User: How can a small protein grip a site that mixes exposed backbone, hydrophobic side chains and charges of both signs? The target is 2-amino-4-hydroxy-6-hydroxymethyldihydropteridine pyrophosphokinase from Cellvibrionales, and the partner is a 63-residue minibinder.

Target: MHINNEEKNHVIISVGSNIDPLPNIKKSQEILSLETTFILAADSIETTPVGYLNQANFFNTAFFVSTNLPYEDFNLSLKTIENTMGRKRGPIKAGPRIIDLDIIIWNEYIITEDYYNFEYVSIPVNQIINDMSLVINRIRKNSK

Starting binder: MEKATFTLNLDGEEITVTATFFKEGKKYKVIAIIVDAENVPTESQKEQIKAAANALKEELDAQ

Backbone model:
């Protein structure tokens, strides 16, 4: 599939897994490649869990895609991928994950404080920003 | 990684730019450019922002 510059929305997605992580990250990429124009994946990094420490280490990456879906519909599609891949919610909210897919940057805006707060987010996202020579707007301090 | 914050005046708007650099050997590489602006910069403004970040990279390389 070639890059389609006519798609309206450019999205950078933070990706994480600590259950069979490299195959599951690859699986999520394959699904997204069917549903979006998939542009780039960052290198995976291995990180220690945040919150609940009695679990395996995470592998984290980021995906850069484009889509014609509005934000709300695209975010729902990511949650659907998580559910289809078997994300189960146990009694521990921060527990092990088959796949996490979170929108970090939407149309050159950072939309979550996670970019600033967590290196497992910013390191892969910065690789994409650099590789694509992007200029990104920050979250405004005085949001309405 | 090293960050530098500077301002530019583009089309009458003062825009704050934070450039993140990584030192690779003796040279710096711009690895992220984050702006604080009311609107997403135009393509022409983005080129001015990138040029300013690259000029700062070149100053760092010359130290």

Advisor: Polar groups that give up water need new partners, and hydrophobic ones need cover. The binder's third strand starts out paired with the backbone of target Ile136 and Arg138, while its helix lies against target Val135. All structures and binding effects here are computed, not measured.

User: What does A37P do, in the loop after that strand?

Advisor: It is predicted to destabilize the complex. Binder Ala37 makes a backbone hydrogen bond to target Arg140, whereas the mutant has no reliable placement. Proline lacks an amide hydrogen and restricts the backbone, and either could matter.

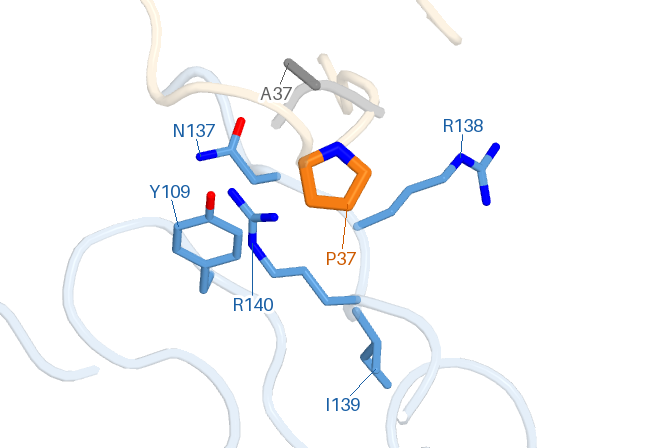
A37P near target Asn137 and Arg140, with the old side chain gray, the new one orange and target residues blue. Dashes in these pictures mark polar contacts in a single prediction; the discussion ignores those that don't recur across predictions.

User: And D36S, at the strand's end?

Advisor: Predicted binding is reduced. Binder Asp36 rests against target Arg138 and forms a salt bridge with Arg140. With serine, the docking becomes uncertain, plausibly because a neutral hydroxyl cannot replace that charge.

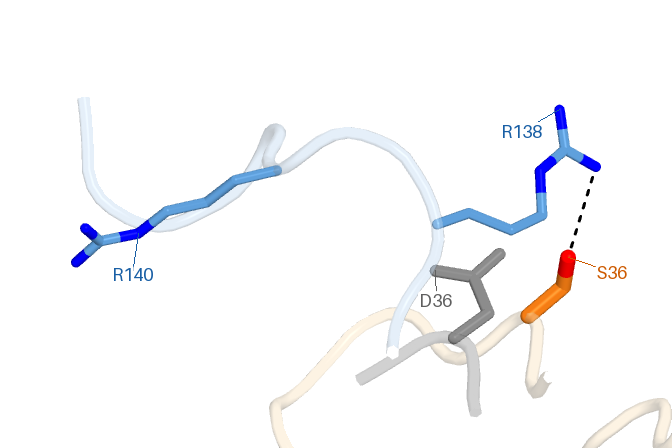
D36S beside target Arg138 and Arg140.

User: What about A32N, earlier in the strand?

Advisor: Predicted affinity increases. Alanine only grazes target Asn126 and Ile129, while asparagine hydrogen-bonds to Tyr115 and Asn126 and leans on Ile129. Its amide seems to supply partners for these polar groups. Binder Ile31 also gains contact with target Asn126, though binder Ile34 loses target Ile136. This mutant becomes the parent.

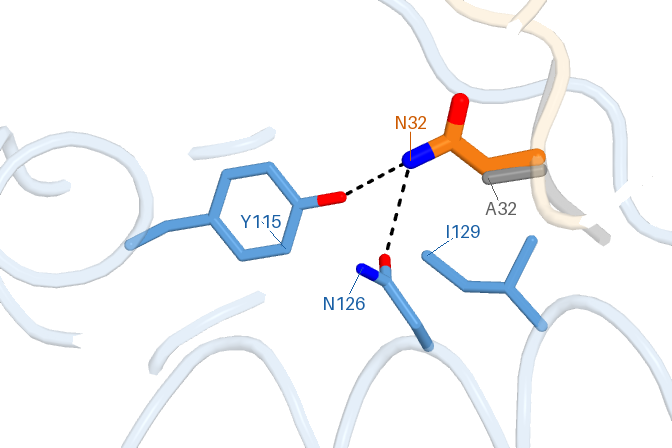
A32N among target Tyr115, Asn126 and Ile129.

User: Suppose two strand residues are lengthened, with N32Q/D36E?

Advisor: The pair is predicted to impair binding severely, and no dependable pose emerges. Extra methylenes could misalign binder residue 32's hydrogen bonds, residue 36's salt bridge to target Arg140, or both. Their effects cannot be separated.

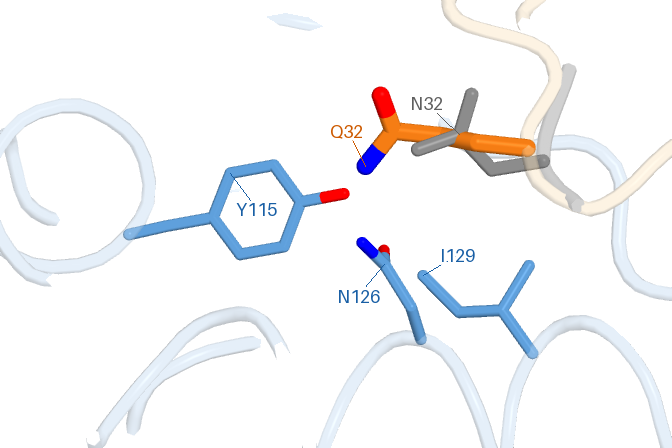
N32Q laid onto the parent's pose, near target Tyr115, Asn126 and Ile129.

User: How does I31V/K46R fare, spanning strand and helix?

Advisor: It is predicted to be deleterious. Valine still meets target Asn126. Arginine keeps binder Lys46's contact with target Val135 but loses its salt bridge to Glu108. That loss is a likely cause, although neither change is isolated.

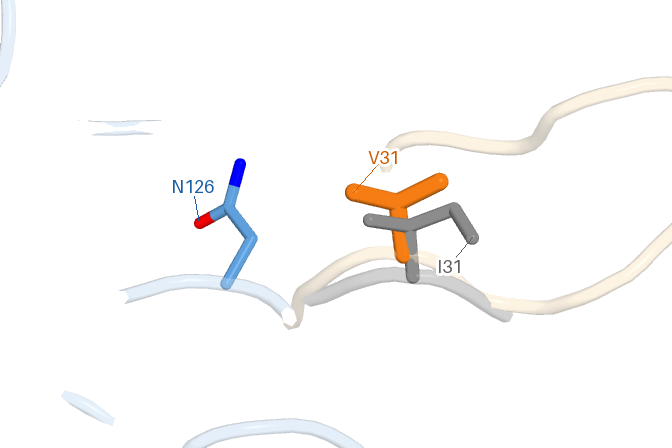
I31V next to target Asn126.

User: And T16I/E38G, in the second strand and the loop?

Advisor: Predicted binding is improved, making this the new parent. Contacts explain little: binder position 16 has no persistent target contact either way, and position 38 goes from brushing target Tyr109 and Arg140 to brushing only Arg140. Isoleucine might favor the strand, or glycine might relax the loop.

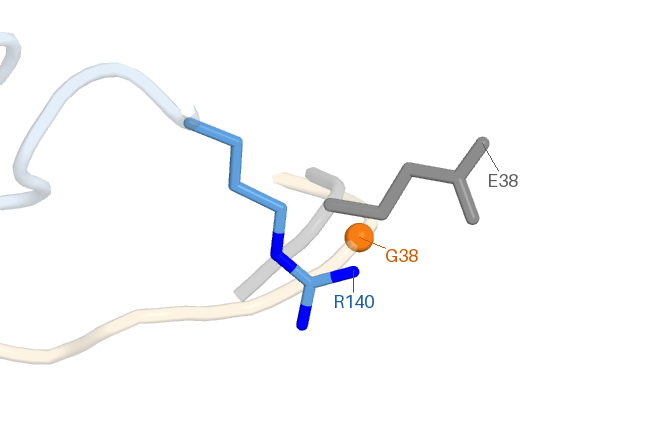
E38G near target Arg140.

User: What happens with I33K, in the third strand?

Advisor: Predicted affinity decreases sharply. The backbone pairing with target Ile136 survives, but binder Ile33's packing against target Val135 disappears. A charged, flexible side chain is probably poor cover for that valine.

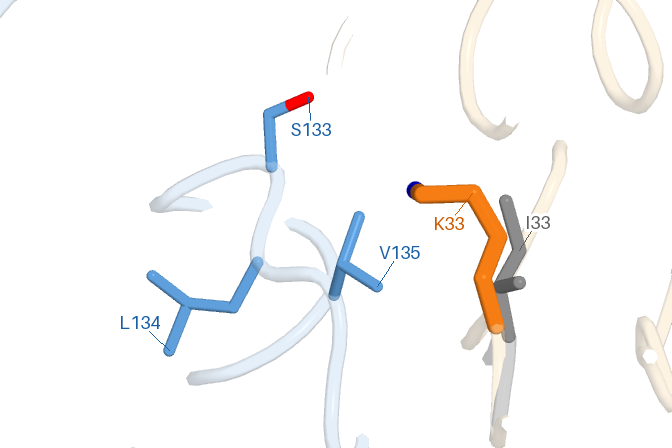
I33K beside target Ser133, Leu134 and Val135.

User: And V35N, two residues along?

Advisor: This is predicted to impair binding. Asparagine keeps the backbone bonds to target Ile136 and Arg138 and adds a hydrogen bond to Asn137, but gives up valine's packing on Val135 and Asn137. The new bond apparently cannot repay that loss.

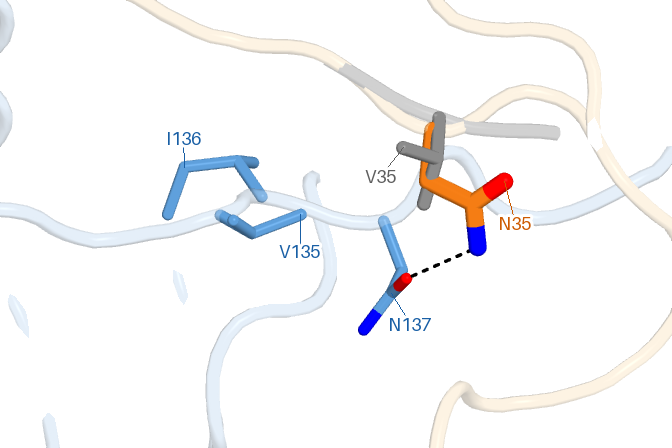
V35N near target Val135, Ile136 and Asn137.

User: What about V35Y/G38D, in the strand and loop?

Advisor: The combination is predicted to destabilize the complex greatly. Tyrosine retains valine's contacts and adds packing on target Ile136. Binder Asp38 and Ala37 gain backbone hydrogen bonds to target Tyr109 and Asn137, respectively, while binder Ile34 loses target Ile110. The ring or the loss of glycine may shift the fit, so added contacts need not help.

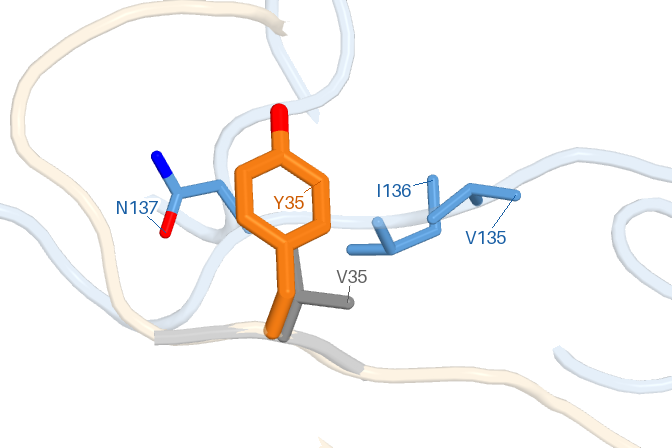
V35Y against target Val135, Ile136 and Asn137.

User: How about I31V/N32L, side by side in the strand?

Advisor: Predicted binding is reduced. Leucine lies against target Asn126 and Ile129 but cannot make asparagine's hydrogen bonds, and valine leaves Asn126, only skimming Asn130. Binder Ala37 again bonds to target Asn137, and binder Ile34 loses target Ile110. The missing amide may matter, but I31V could contribute.

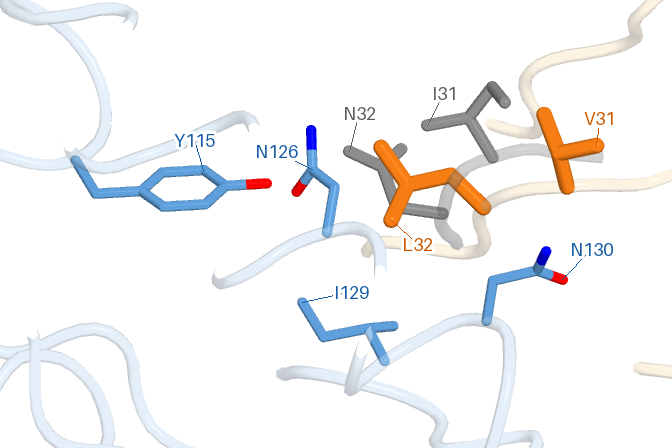
N32L and I31V near target Tyr115, Asn126, Ile129 and Asn130.

User: And I31M alone?

Advisor: It is predicted to be roughly neutral. Methionine sits against target Asn126 as isoleucine does, suggesting some freedom of shape here. The parent keeps Ile31.

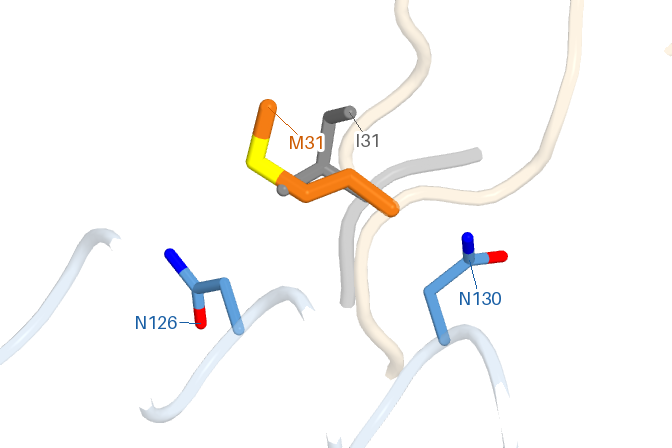
I31M beside target Asn126 and Asn130.

User: What does A37V do in the loop?

Advisor: Predicted affinity decreases steeply. The backbone hydrogen bond to target Arg140 is lost, valine makes only glancing contact with Tyr109 and Asn137, and binder Ile34 comes off target Ile110. Together with A37P, this suggests the loop poorly accommodates bulkier, more restrictive residues.

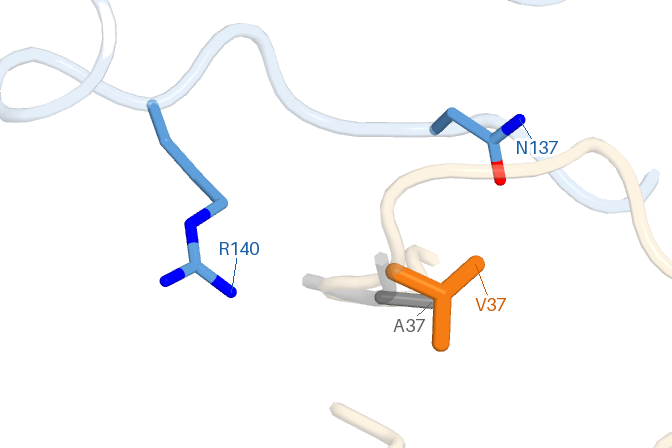
A37V near target Asn137 and Arg140.

User: And I49M, in the helix?

Advisor: It is predicted to be strongly deleterious. Binder Ile49 packs against target Val135, which methionine scarcely reaches. Hydrophobicity alone seems insufficient, and the branched shape probably makes the fit.

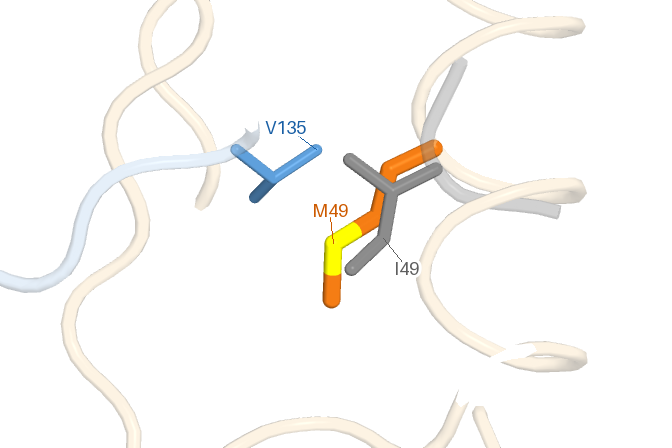
I49M next to target Val135.

User: What if K46E reverses a charge in that helix?

Advisor: Predicted binding is greatly reduced, and the binder's position becomes uncertain. Binder Lys46 pairs with target Glu108 and lies along Val135. Glutamate would presumably replace that attraction with repulsion.

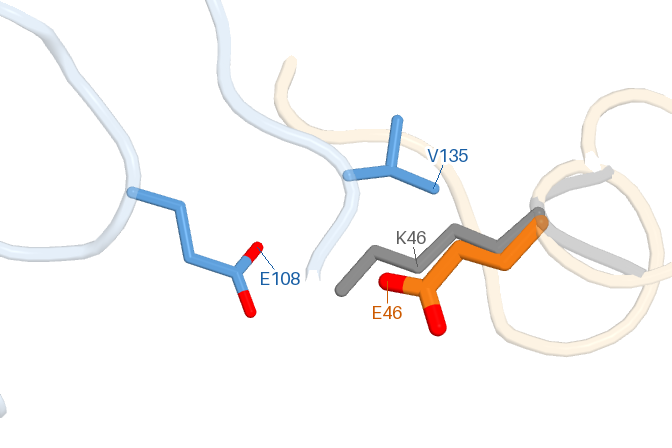
K46E laid onto the parent's pose, near target Glu108 and Val135.

User: How does P41T fare, in the loop before the helix?

Advisor: It is predicted to destabilize the complex. Proline only brushes target Asn137, and threonine only Tyr109, yet binder Ile34, Val35 and Val40 lose their packing on target Arg138, Val135 and Tyr109, respectively. Proline's rigidity may hold those residues in place.

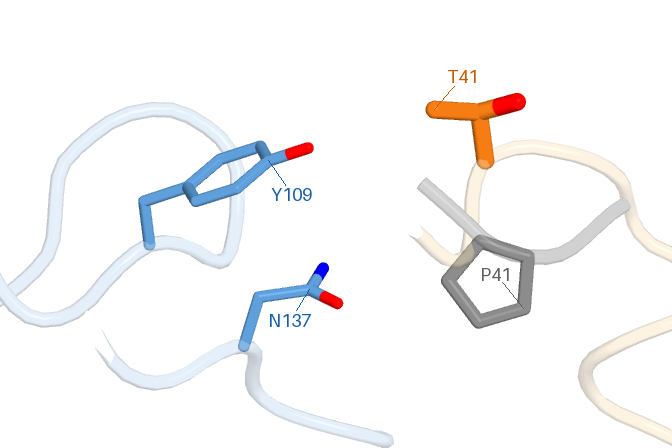
P41T near target Tyr109 and Asn137.

User: And V40K, next door?

Advisor: It is predicted to improve binding. Lysine keeps valine's contact with target Tyr109, and adds packing and a salt bridge with Glu108 plus a hydrogen bond to the backbone of Asn107. Its hydrocarbon stem seems to stand in for valine while its charged tip reaches new partners. The change is carried forward.

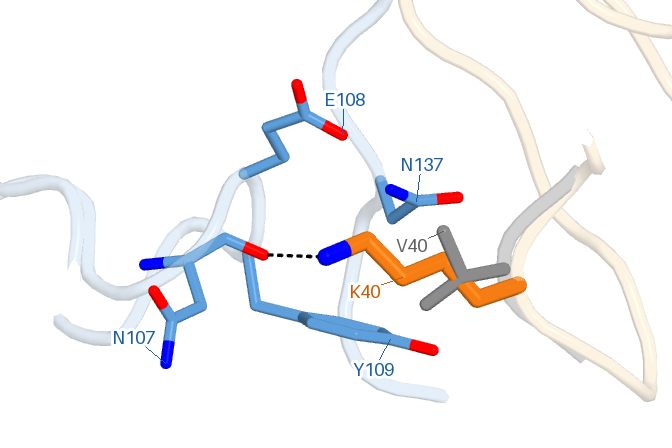
V40K among target Asn107, Glu108, Tyr109 and Asn137.

User: Which design comes out best overall?

Advisor: The one carrying T16I/A32N/E38G/V40K. Its predicted binding is greatly improved over the start, and its interface is modelled with confidence.

Final binder: MEKATFTLNLDGEEIIVTATFFKEGKKYKVINIIVDAGNKPTESQKEQIKAAANALKEELDAQ

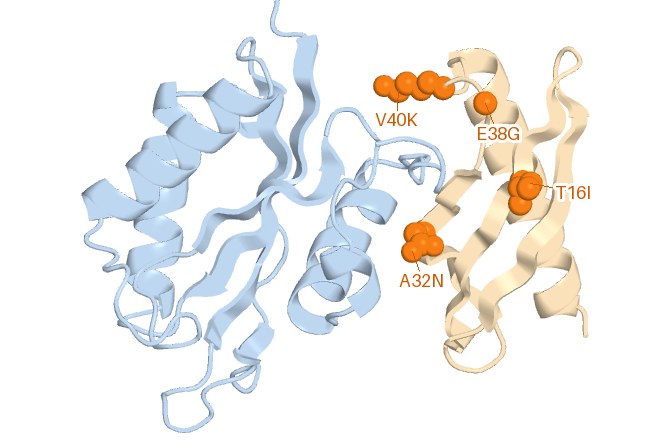
The final complex, with the target pale blue, the binder pale orange and side chains that differ from the start as orange spheres.

User: So what does this target want from a binder?

Advisor: The predictions favor a strand whose residues 33 and 35 pair with the backbone of target Ile136 and Arg138, with branched hydrophobic side chains at binder positions 33, 35 and 49 covering target Val135. Binder Ile34 adds packing on target Ile110, Tyr115 and Arg138.

Around that core, they favor matched polar groups on the binder: Asn32 for target Tyr115 and Asn126, Asp36 for target Arg140, and Lys40 and Lys46 for target Glu108. The binder's loop does best in the models with small Ala37 and rigid Pro41, while position 31 accepts isoleucine or methionine. Ile16 and Gly38 are supported only as a pair.

The predictions argue against polar replacements facing target Val135, methionine at binder position 49, an acid at 46, loss of the charge at 36, and proline or valine at 37.